Changing a minibinder against a NO VEIN C-terminal domain-containing protein

The target is Protein NO VEIN C-terminal domain-containing protein.

Target sequence: MAEQYFIDNYNKIDIFKGGDIEDARLFGDGYDFQVSLTQNIYLAEVKGIQENSGLFRLTNNEYNKAIEYKNDYIVTLVLNLKSKPRFLTIDNPIKNLIFEKRVYKQKETTEYHLKSKIS

Starting binder: DYYEELVRFYWRFWERNRGISVSWELNIELYRILGSSEASEETREMARELLRELKSYRRYVAERA

The predicted pose of the binder on its target:
């Protein structure tokens, strides 16, 4: 739902405008889409938020990809999914947001949860 | 030059290691070359040629799924 909204509307986002989108969701390596422009490429991770504000998480793979690609890794939020959706983008989320690391030892998984609501 | 050697390396790597995951990772690395102020236009065109090959491969695999 959020991903389809992104596919249909990504050209409305200044940093993605004019770019060529490729769906990498089946690849499963820490992001949803590659958006290529003339001389650069972005890794876009799309997160849906039903209301006007909320929290989201990154998996370990998503977090590690964000560490590696910094300003080229773009968290793209789709807020107000039920009504009038809007975009909020954060490049280099590791630098620009604060996450709480959560380790799930029984399942050997790690996630990174945003500490403060974003809107 | 360094960037020409790098693109030639990526071509050989691709020829020996074809696969979906490799195609996505090389896509990213090749765009880093395109964004370099030091890469020659000839090298950039070599990189674009490989990018087209990678995209063709991804399309071919998707049609088989």
């Amino acid at each position: 739902m959020a991903e389809q909204y992104f596919i249909d509307n990504y050209n409305k986002i200044d940093i993605f405008k004019g770019g060529d989108i490729e769906d990498a969701r089946l690849f499963g390596d820490g992001y949803d889409f590659q958006v290529s422009l003339t001389q650069n490429i972005y890794l876009a991770e799309v997160k849906g938020i039903q209301e006007n504000s909320g929290l989201f998480r990154l998996t370990n793979n998503e977090y590690n990809k964000a560490i590696e690609y910094k300003n080229d890794y773009i968290v793209t939020l789709v807020l107000n999914l039920k009504s009038k959706p809007r975009f909020l983008t954060i490049d280099n989320p590791i630098k620009n947001l604060i996450f709480e690391k959560r380790v799930y030892k029984q399942k050997e998984t790690t996630e990174y949860h945003l500490k403060s609501k974003i809107s | 030059d360094y960037y020409e050697e790098l693109v030639r390396f990526y071509w050989r790597f691709w020829e020996r290691n074809r696969g979906i995951s490799v195609s996505w990772e090389l896509n990213i690395e090749l765009y880093r070359i395109l964004g370099s102020s030091e890469a020659s236009e000839e090298t950039r065109e070599m990189a674009r040629e490989l990018l087209r090959e990678l995209k063709s491969y991804r399309r071919y695999v998707a049609e088989r799924a």

All structures here are computed rather than measured, and every effect on binding is a prediction.

Is the binder with histidine in place of Lys55 predicted to bind less well than its parent, the starting design? Yes, far less well. Lys55, on the binder's third helix, forms a salt bridge with the target's Asp20 and lies against its Glu22. Histidine is shorter and mostly uncharged, so it probably cannot replace that pairing. The variant finds no reliable placement and is dropped.

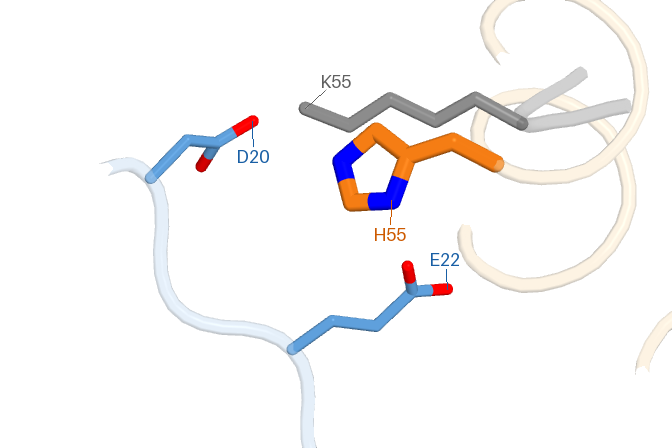
Histidine in place of Lys55, with the old side chain gray, the new one orange, and target residues Asp20 and Glu22 blue. Each close-up shows one of several predicted models, with close polar atoms joined by dashes; the text follows the consensus of the predictions, so the two can differ.

With leucine in place of Glu25 and lysine in place of Arg58, would the binder be expected to hold on more firmly? No, far less firmly, so the parent stays. Glu25, on the second helix, pairs with the target's Lys65, though it also sits near the like-charged target residue Asp29. Arg58, on the third helix, pairs with the target's Glu22. No convincing complex emerges, and disturbing either salt bridge could be responsible.

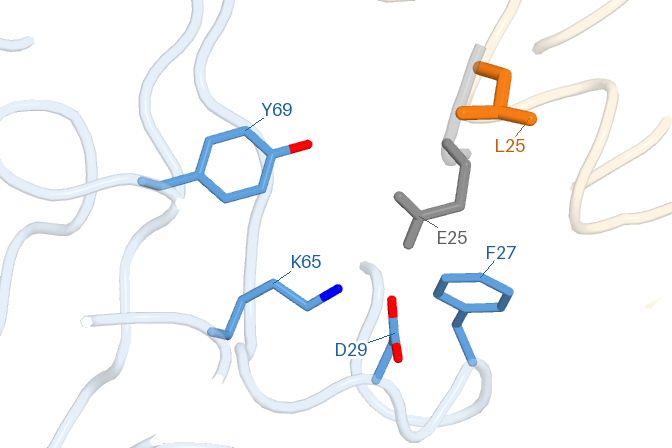
Leucine in place of Glu25, with target residues Phe27, Asp29, Lys65 and Tyr69.

Do tyrosine in place of Leu34 and histidine in place of Lys55 cost any predicted binding? Yes, a great deal, and neither is kept. Leu34, on the second helix, only grazes the target's Thr38 and Gln39. The variant cannot be placed with confidence, as with the histidine alone, so the tyrosine offers no rescue and its own effect is unclear.

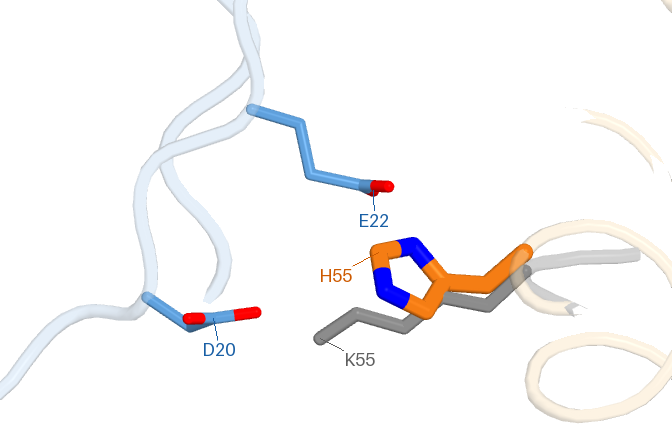
Histidine in place of Lys55, overlaid on the parent's pose, with target residues Asp20 and Glu22.

What is the expected effect of methionine in place of Ser21? Much weaker binding, so the parent is unchanged. Ser21, on the second helix, rests against the target's Phe27, whereas the variant has no dependable bound position. There may be too little room here for a long side chain.

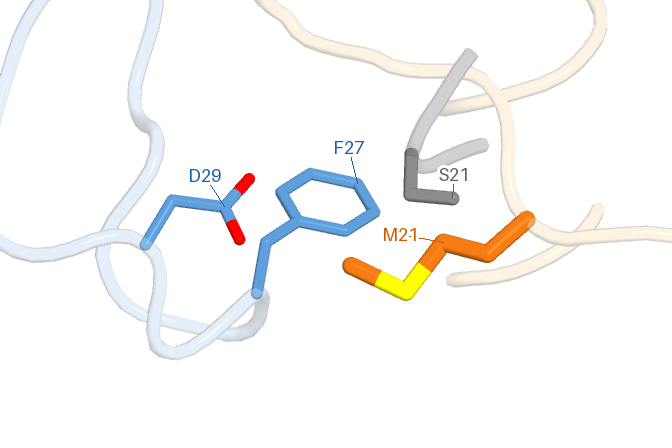
Methionine in place of Ser21, with target residues Phe27 and Asp29.

Do threonine in place of Gly19 and tyrosine in place of Arg32 make a stronger predicted binder? Yes, stronger, and this variant becomes the parent. Arg32, on the second helix, lies against the target's Tyr69. Tyrosine keeps that contact and adds a hydrogen bond to the target's Asp72, so a ring with a hydroxyl seems to suit both neighbours. Binder position 19, in a loop, has no lasting target contact before or after. Tyrosine is the likelier contributor, but this step does not separate the changes.

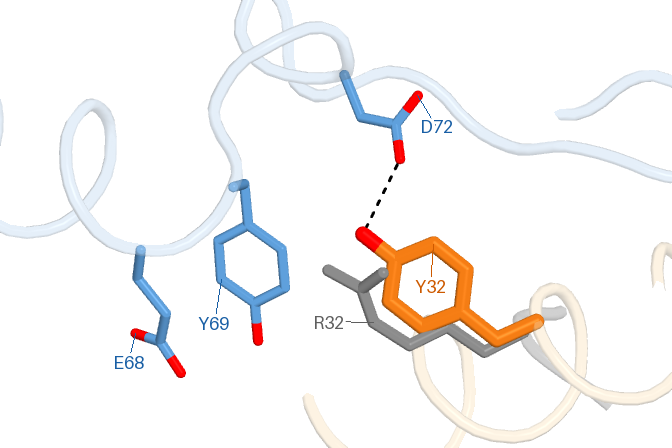
Tyrosine in place of Arg32, with target residues Glu68, Tyr69 and Asp72.

Does modelled binding suffer with arginine in place of Ile28 and leucine in place of Gly35? Yes, severely, and both are discarded. On the second helix, Ile28 nestles against the target's Leu43 and Tyr69, while Gly35 brushes its Gln39. The variant yields no trustworthy complex. A charge on that hydrophobic patch is a plausible cause, as is new bulk where glycine has no side chain.

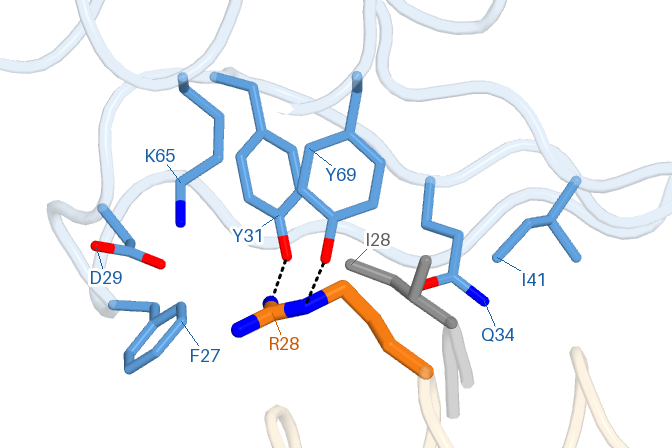
Arginine in place of Ile28, with target residues including Gln34, Ile41, Lys65 and Tyr69.

Would methionine in place of Leu34 give a firmer predicted hold? No, a weaker one, so leucine stays. Either side chain only skims the target's Thr38 and Gln39, and the binder's Tyr31 even gains a hydrogen bond to the target's Ser36. The contacts do not explain the loss.

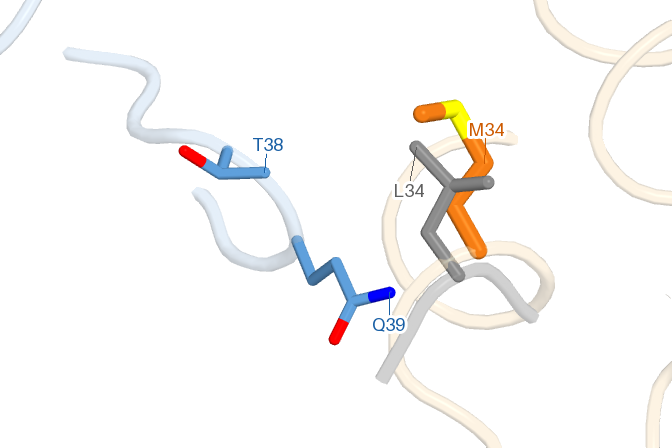
Methionine in place of Leu34, with target residues Thr38 and Gln39.

Is there a predicted cost to alanine in place of Leu34 and lysine in place of Arg44? Yes, a large one, and the parent stands. Leu34 and the third-helix Arg44 both make only glancing contact with the target loop around Gln39, yet the variant has no reliable placement. Such faint contacts explain little; these residues may instead help maintain the binder's own shape.

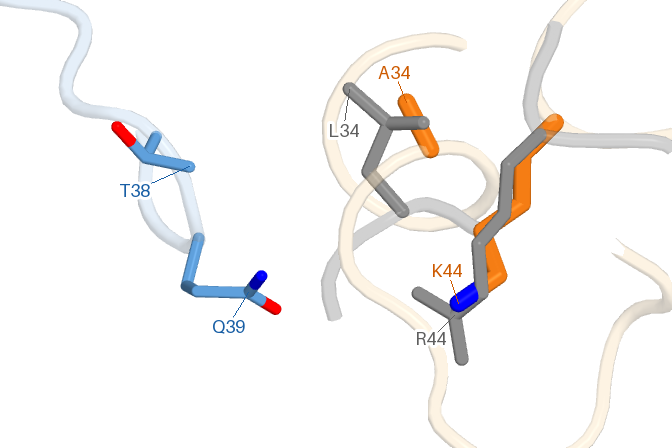
Alanine in place of Leu34 and lysine in place of Arg44, with target residues Thr38 and Gln39.

What should we expect from phenylalanine in place of Trp24 and serine in place of Glu49? Much stronger predicted binding, and both changes pass into the new parent. Trp24, on the second helix, sits against the target's Glu22, Asp23, Ala24, Phe27 and Gln34, with a backbone hydrogen bond to that glutamine. Phenylalanine keeps all of this except the Asp23 contact, so the smaller ring may fit more comfortably. Position 49, on the binder's third helix, makes no consistent target contact in either form, though a contribution from serine cannot be excluded.

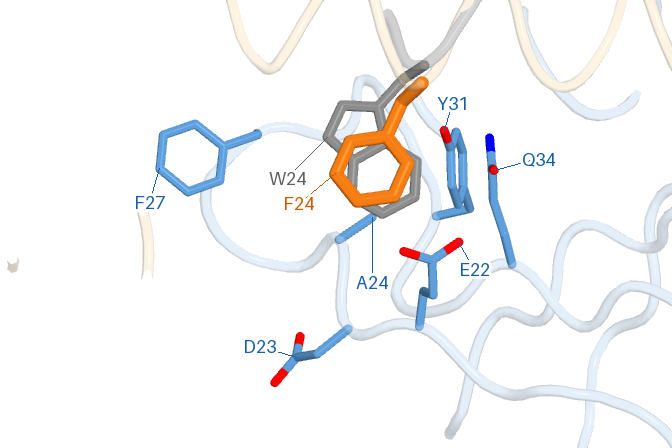
Phenylalanine in place of Trp24, with target residues Glu22, Asp23, Ala24, Phe27, Tyr31 and Gln34.

Is the variant with glutamate in place of Gly35 and arginine in place of Lys55 computed to be a stronger binder? No, a far weaker one, and it is set aside. In the parent, Gly35 just reaches the target's Gln39 and Lys55 pairs with its Asp20; how the variant would sit is uncertain. Arginine keeps the positive charge, so the trouble may be its different shape, the added glutamate, or both.

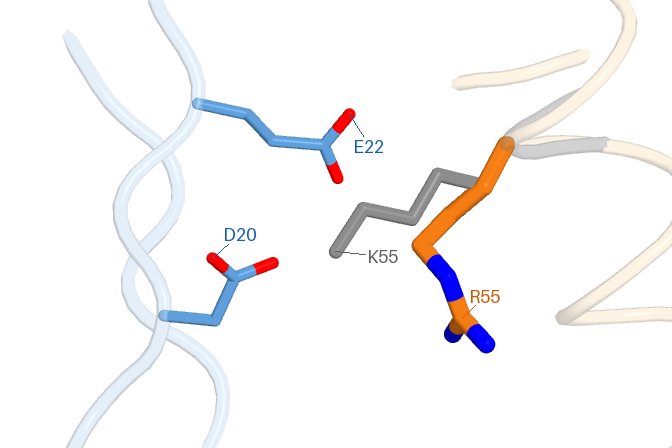
Arginine in place of Lys55, overlaid on the parent's pose, with target residues Asp20 and Glu22.

Does phenylalanine in place of Tyr31 weaken predicted binding? No, it stays about the same, and the parent keeps its tyrosine. From the second helix, either ring lies against the target's Ser36, Gln39, Asn40 and Ile41. This suggests that the ring does the work and the hydroxyl adds little.

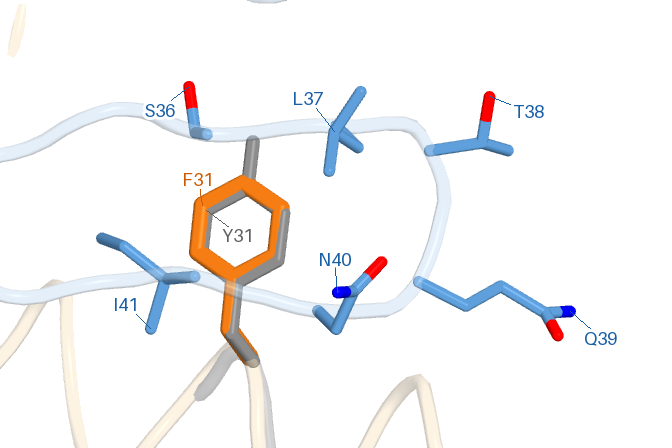
Phenylalanine in place of Tyr31, with the target stretch from Ser36 to Ile41.

With methionine in place of Ile20, would the modelled binder hold on more firmly? Yes, more firmly, and this becomes the parent. Both residues meet the target's Phe27 from the second helix. With no new partner to explain the gain, one possibility is that flexible, unbranched methionine settles better against the aromatic ring.

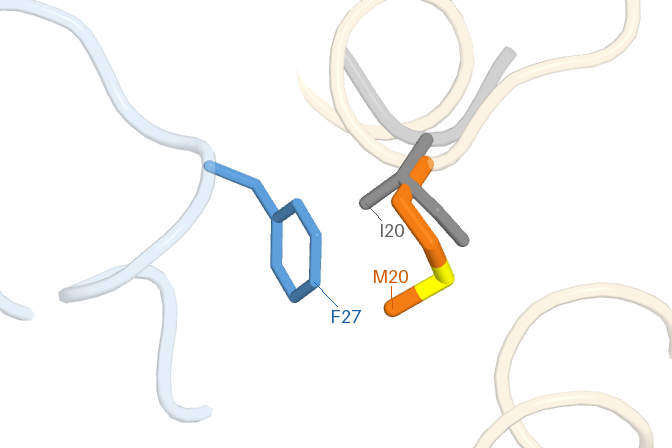
Methionine in place of Ile20, with target residue Phe27.

Do valine in place of Ile28 and serine in place of Arg58 cost anything? Yes, much of the predicted binding is lost, and neither goes forward. The binder sits differently, with valine lacking isoleucine's contacts to the target's Leu43 and Tyr69, and serine lacking the salt bridge to its Glu22. Both side chains are shorter and a charge is gone, but this step cannot divide the blame.

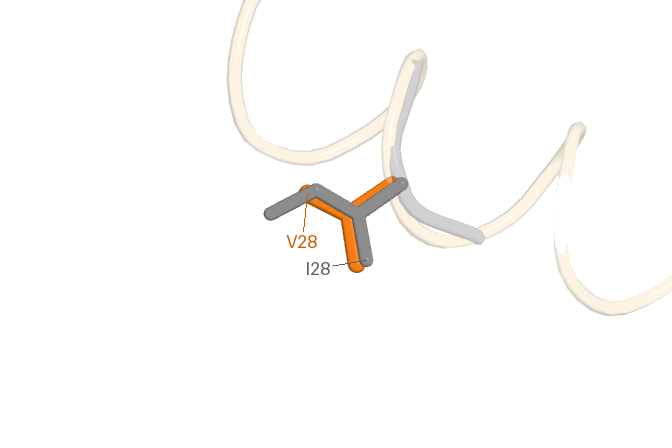
Valine in place of Ile28, with the parent overlaid on the variant's pose and no target residue near enough to draw.

What is arginine in place of Tyr31 expected to do to binding? Diminish it greatly, so tyrosine remains. Arginine still touches the target's Ser36 and Ile41 and hydrogen-bonds to the backbone of its Leu37, but loses Gln39 and Asn40. The binder's Asn27 gains a hydrogen bond to the target's Ser36, and binder Ile28 now meets the target's Gln34 and Ile41. These additions apparently cannot make up for an aromatic ring against this loop.

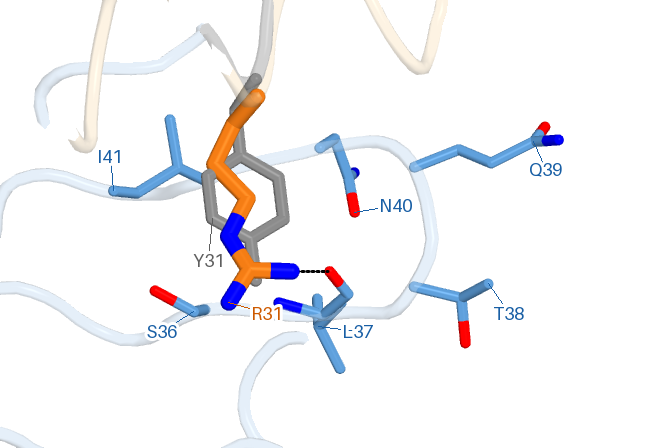
Arginine in place of Tyr31, with the target stretch from Ser36 to Ile41.

Does glutamine in place of Phe24 make a stronger predicted binder? No, a much weaker one, and the parent is retained. Phe24 covers the target's Glu22, Ala24, Phe27 and Gln34, while the glutamine variant has no well-defined bound position. Since both tryptophan and phenylalanine occupy this site, it probably needs a broad, largely nonpolar face that glutamine lacks.

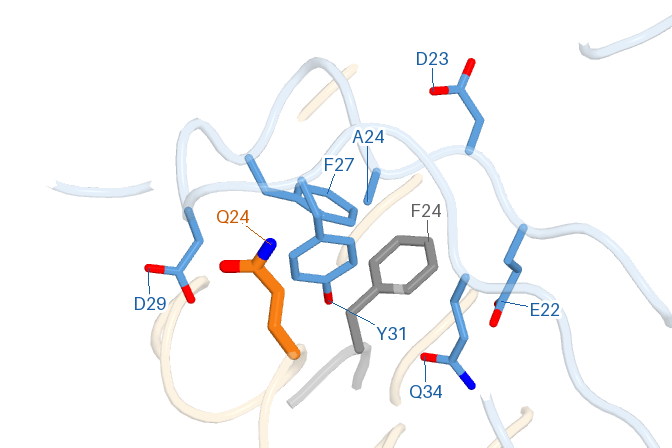
Glutamine in place of Phe24, with target residues including Glu22, Ala24, Phe27 and Gln34.

Is the binder predicted to do less well with phenylalanine in place of Leu34 and methionine in place of Arg58? Yes, far less well, and both are dropped. The parent's light touch on the target's Thr38 and Gln39 and its salt bridge to Glu22 give way to an uncertain complex. Neutral methionine cannot form that bridge, though the bulkier ring at binder position 34 may also matter.

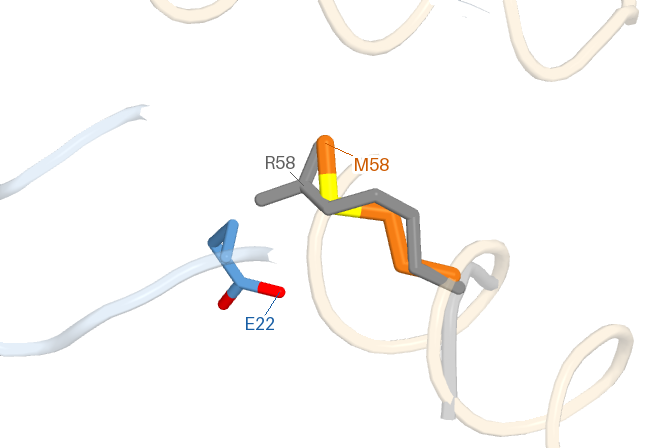
Methionine in place of Arg58, with target residue Glu22.

Would glutamine in place of Asn27 and glutamate in place of Tyr31 tighten the computed hold? No, they loosen it greatly, and the parent stays. Asn27, on the second helix, hydrogen-bonds to the target's Gln34, and binder Tyr31 lies against the target's Ser36, Gln39, Asn40 and Ile41. The variant shifts position, and neither new residue keeps a stable target contact. The longer amide, the exchange of a ring for a charge, or both may be at fault.

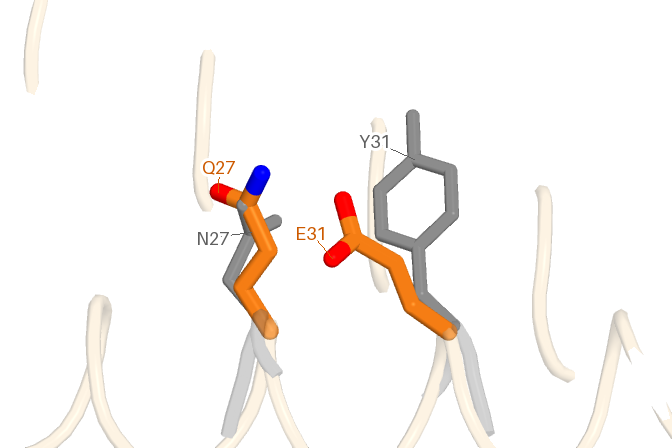
Glutamine in place of Asn27 and glutamate in place of Tyr31, with the parent overlaid on the variant's pose and no target residue near enough to draw.

Does glutamate in place of Arg58 carry a predicted cost? Yes, a heavy one, so arginine stays. The salt bridge to the target's Glu22 disappears, the binder is repositioned, and the glutamate finds no lasting partner. Repulsion between the two acids is a likely reason.

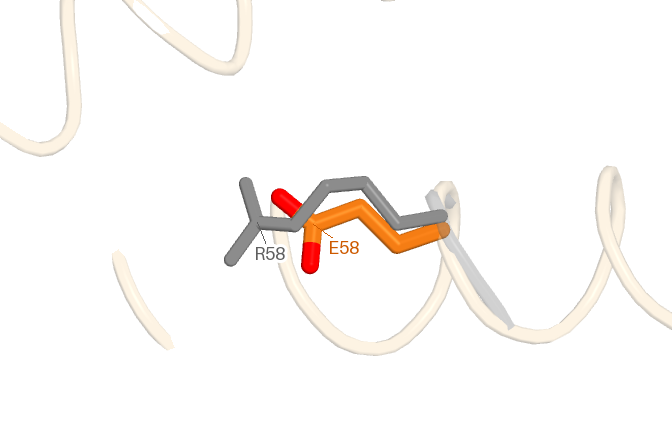
Glutamate in place of Arg58, with the parent overlaid on the variant's pose and no target residue near enough to draw.

What effect is expected from histidine in place of Arg58? Much weaker binding, leaving the parent as it is. Histidine touches and hydrogen-bonds to the target's Glu22, and the binder's Lys55 gains a salt bridge to the same residue. Even so, this arrangement seems a poor substitute for the reach and charge of arginine.

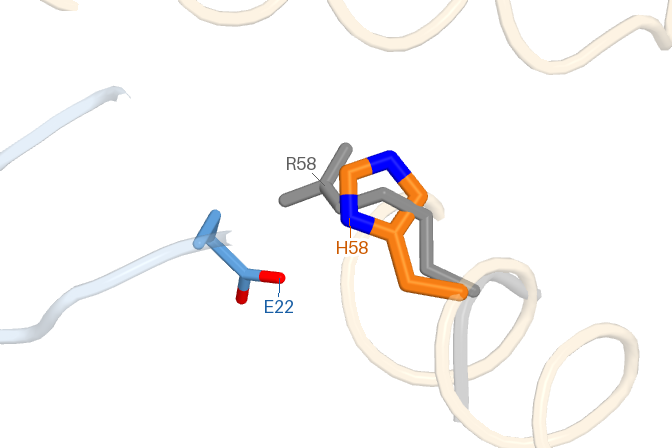
Histidine in place of Arg58, with target residue Glu22.

The best design overall carries threonine in place of Gly19, methionine in place of Ile20, phenylalanine in place of Trp24, tyrosine in place of Arg32 and serine in place of Glu49. It is predicted to bind far better than the starting design, and its interface is modelled with confidence.

Final binder: DYYEELVRFYWRFWERNRTMSVSFELNIELYYILGSSEASEETREMARSLLRELKSYRRYVAERA

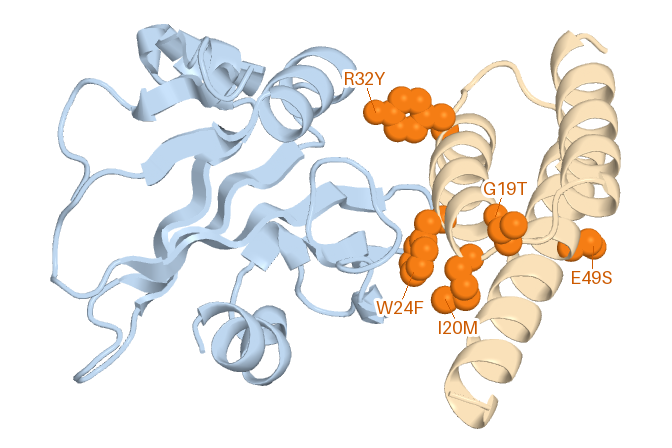
The whole final complex, with the target pale blue, the binder pale orange, and side chains that differ from the start as orange spheres.

So what does this target want from a binder? The predictions favor a row of aromatic and hydrophobic side chains along the second helix. That means methionine at 20 against the target's Phe27, phenylalanine at 24 against its Ala24, Phe27 and Gln34, isoleucine at 28 against its Leu43 and Tyr69, tyrosine or phenylalanine at 31 beside its Ser36 and Ile41, and tyrosine at 32 reaching its Tyr69 and Asp72. The preferences at 28 and 32, and for phenylalanine over tryptophan at 24, rest on paired changes.

Around that row, the predictions favor keeping the polar partners. The binder's small Ser21 hydrogen-bonds to the backbone of the target's Phe27, and binder Asn27 to the target's Gln34. The binder's Glu25, Lys55 and Arg58 form salt bridges with the target's Lys65, Asp20 and Glu22, respectively.

They argue against methionine at binder position 21, glutamine at 24, arginine at 31, histidine at 55 or 58, and reversing the charge at 58. The binder's Leu34 and Gly35 are also best left alone: despite their slight contacts, every variant altering either is predicted to bind worse, although most of those carry a second change.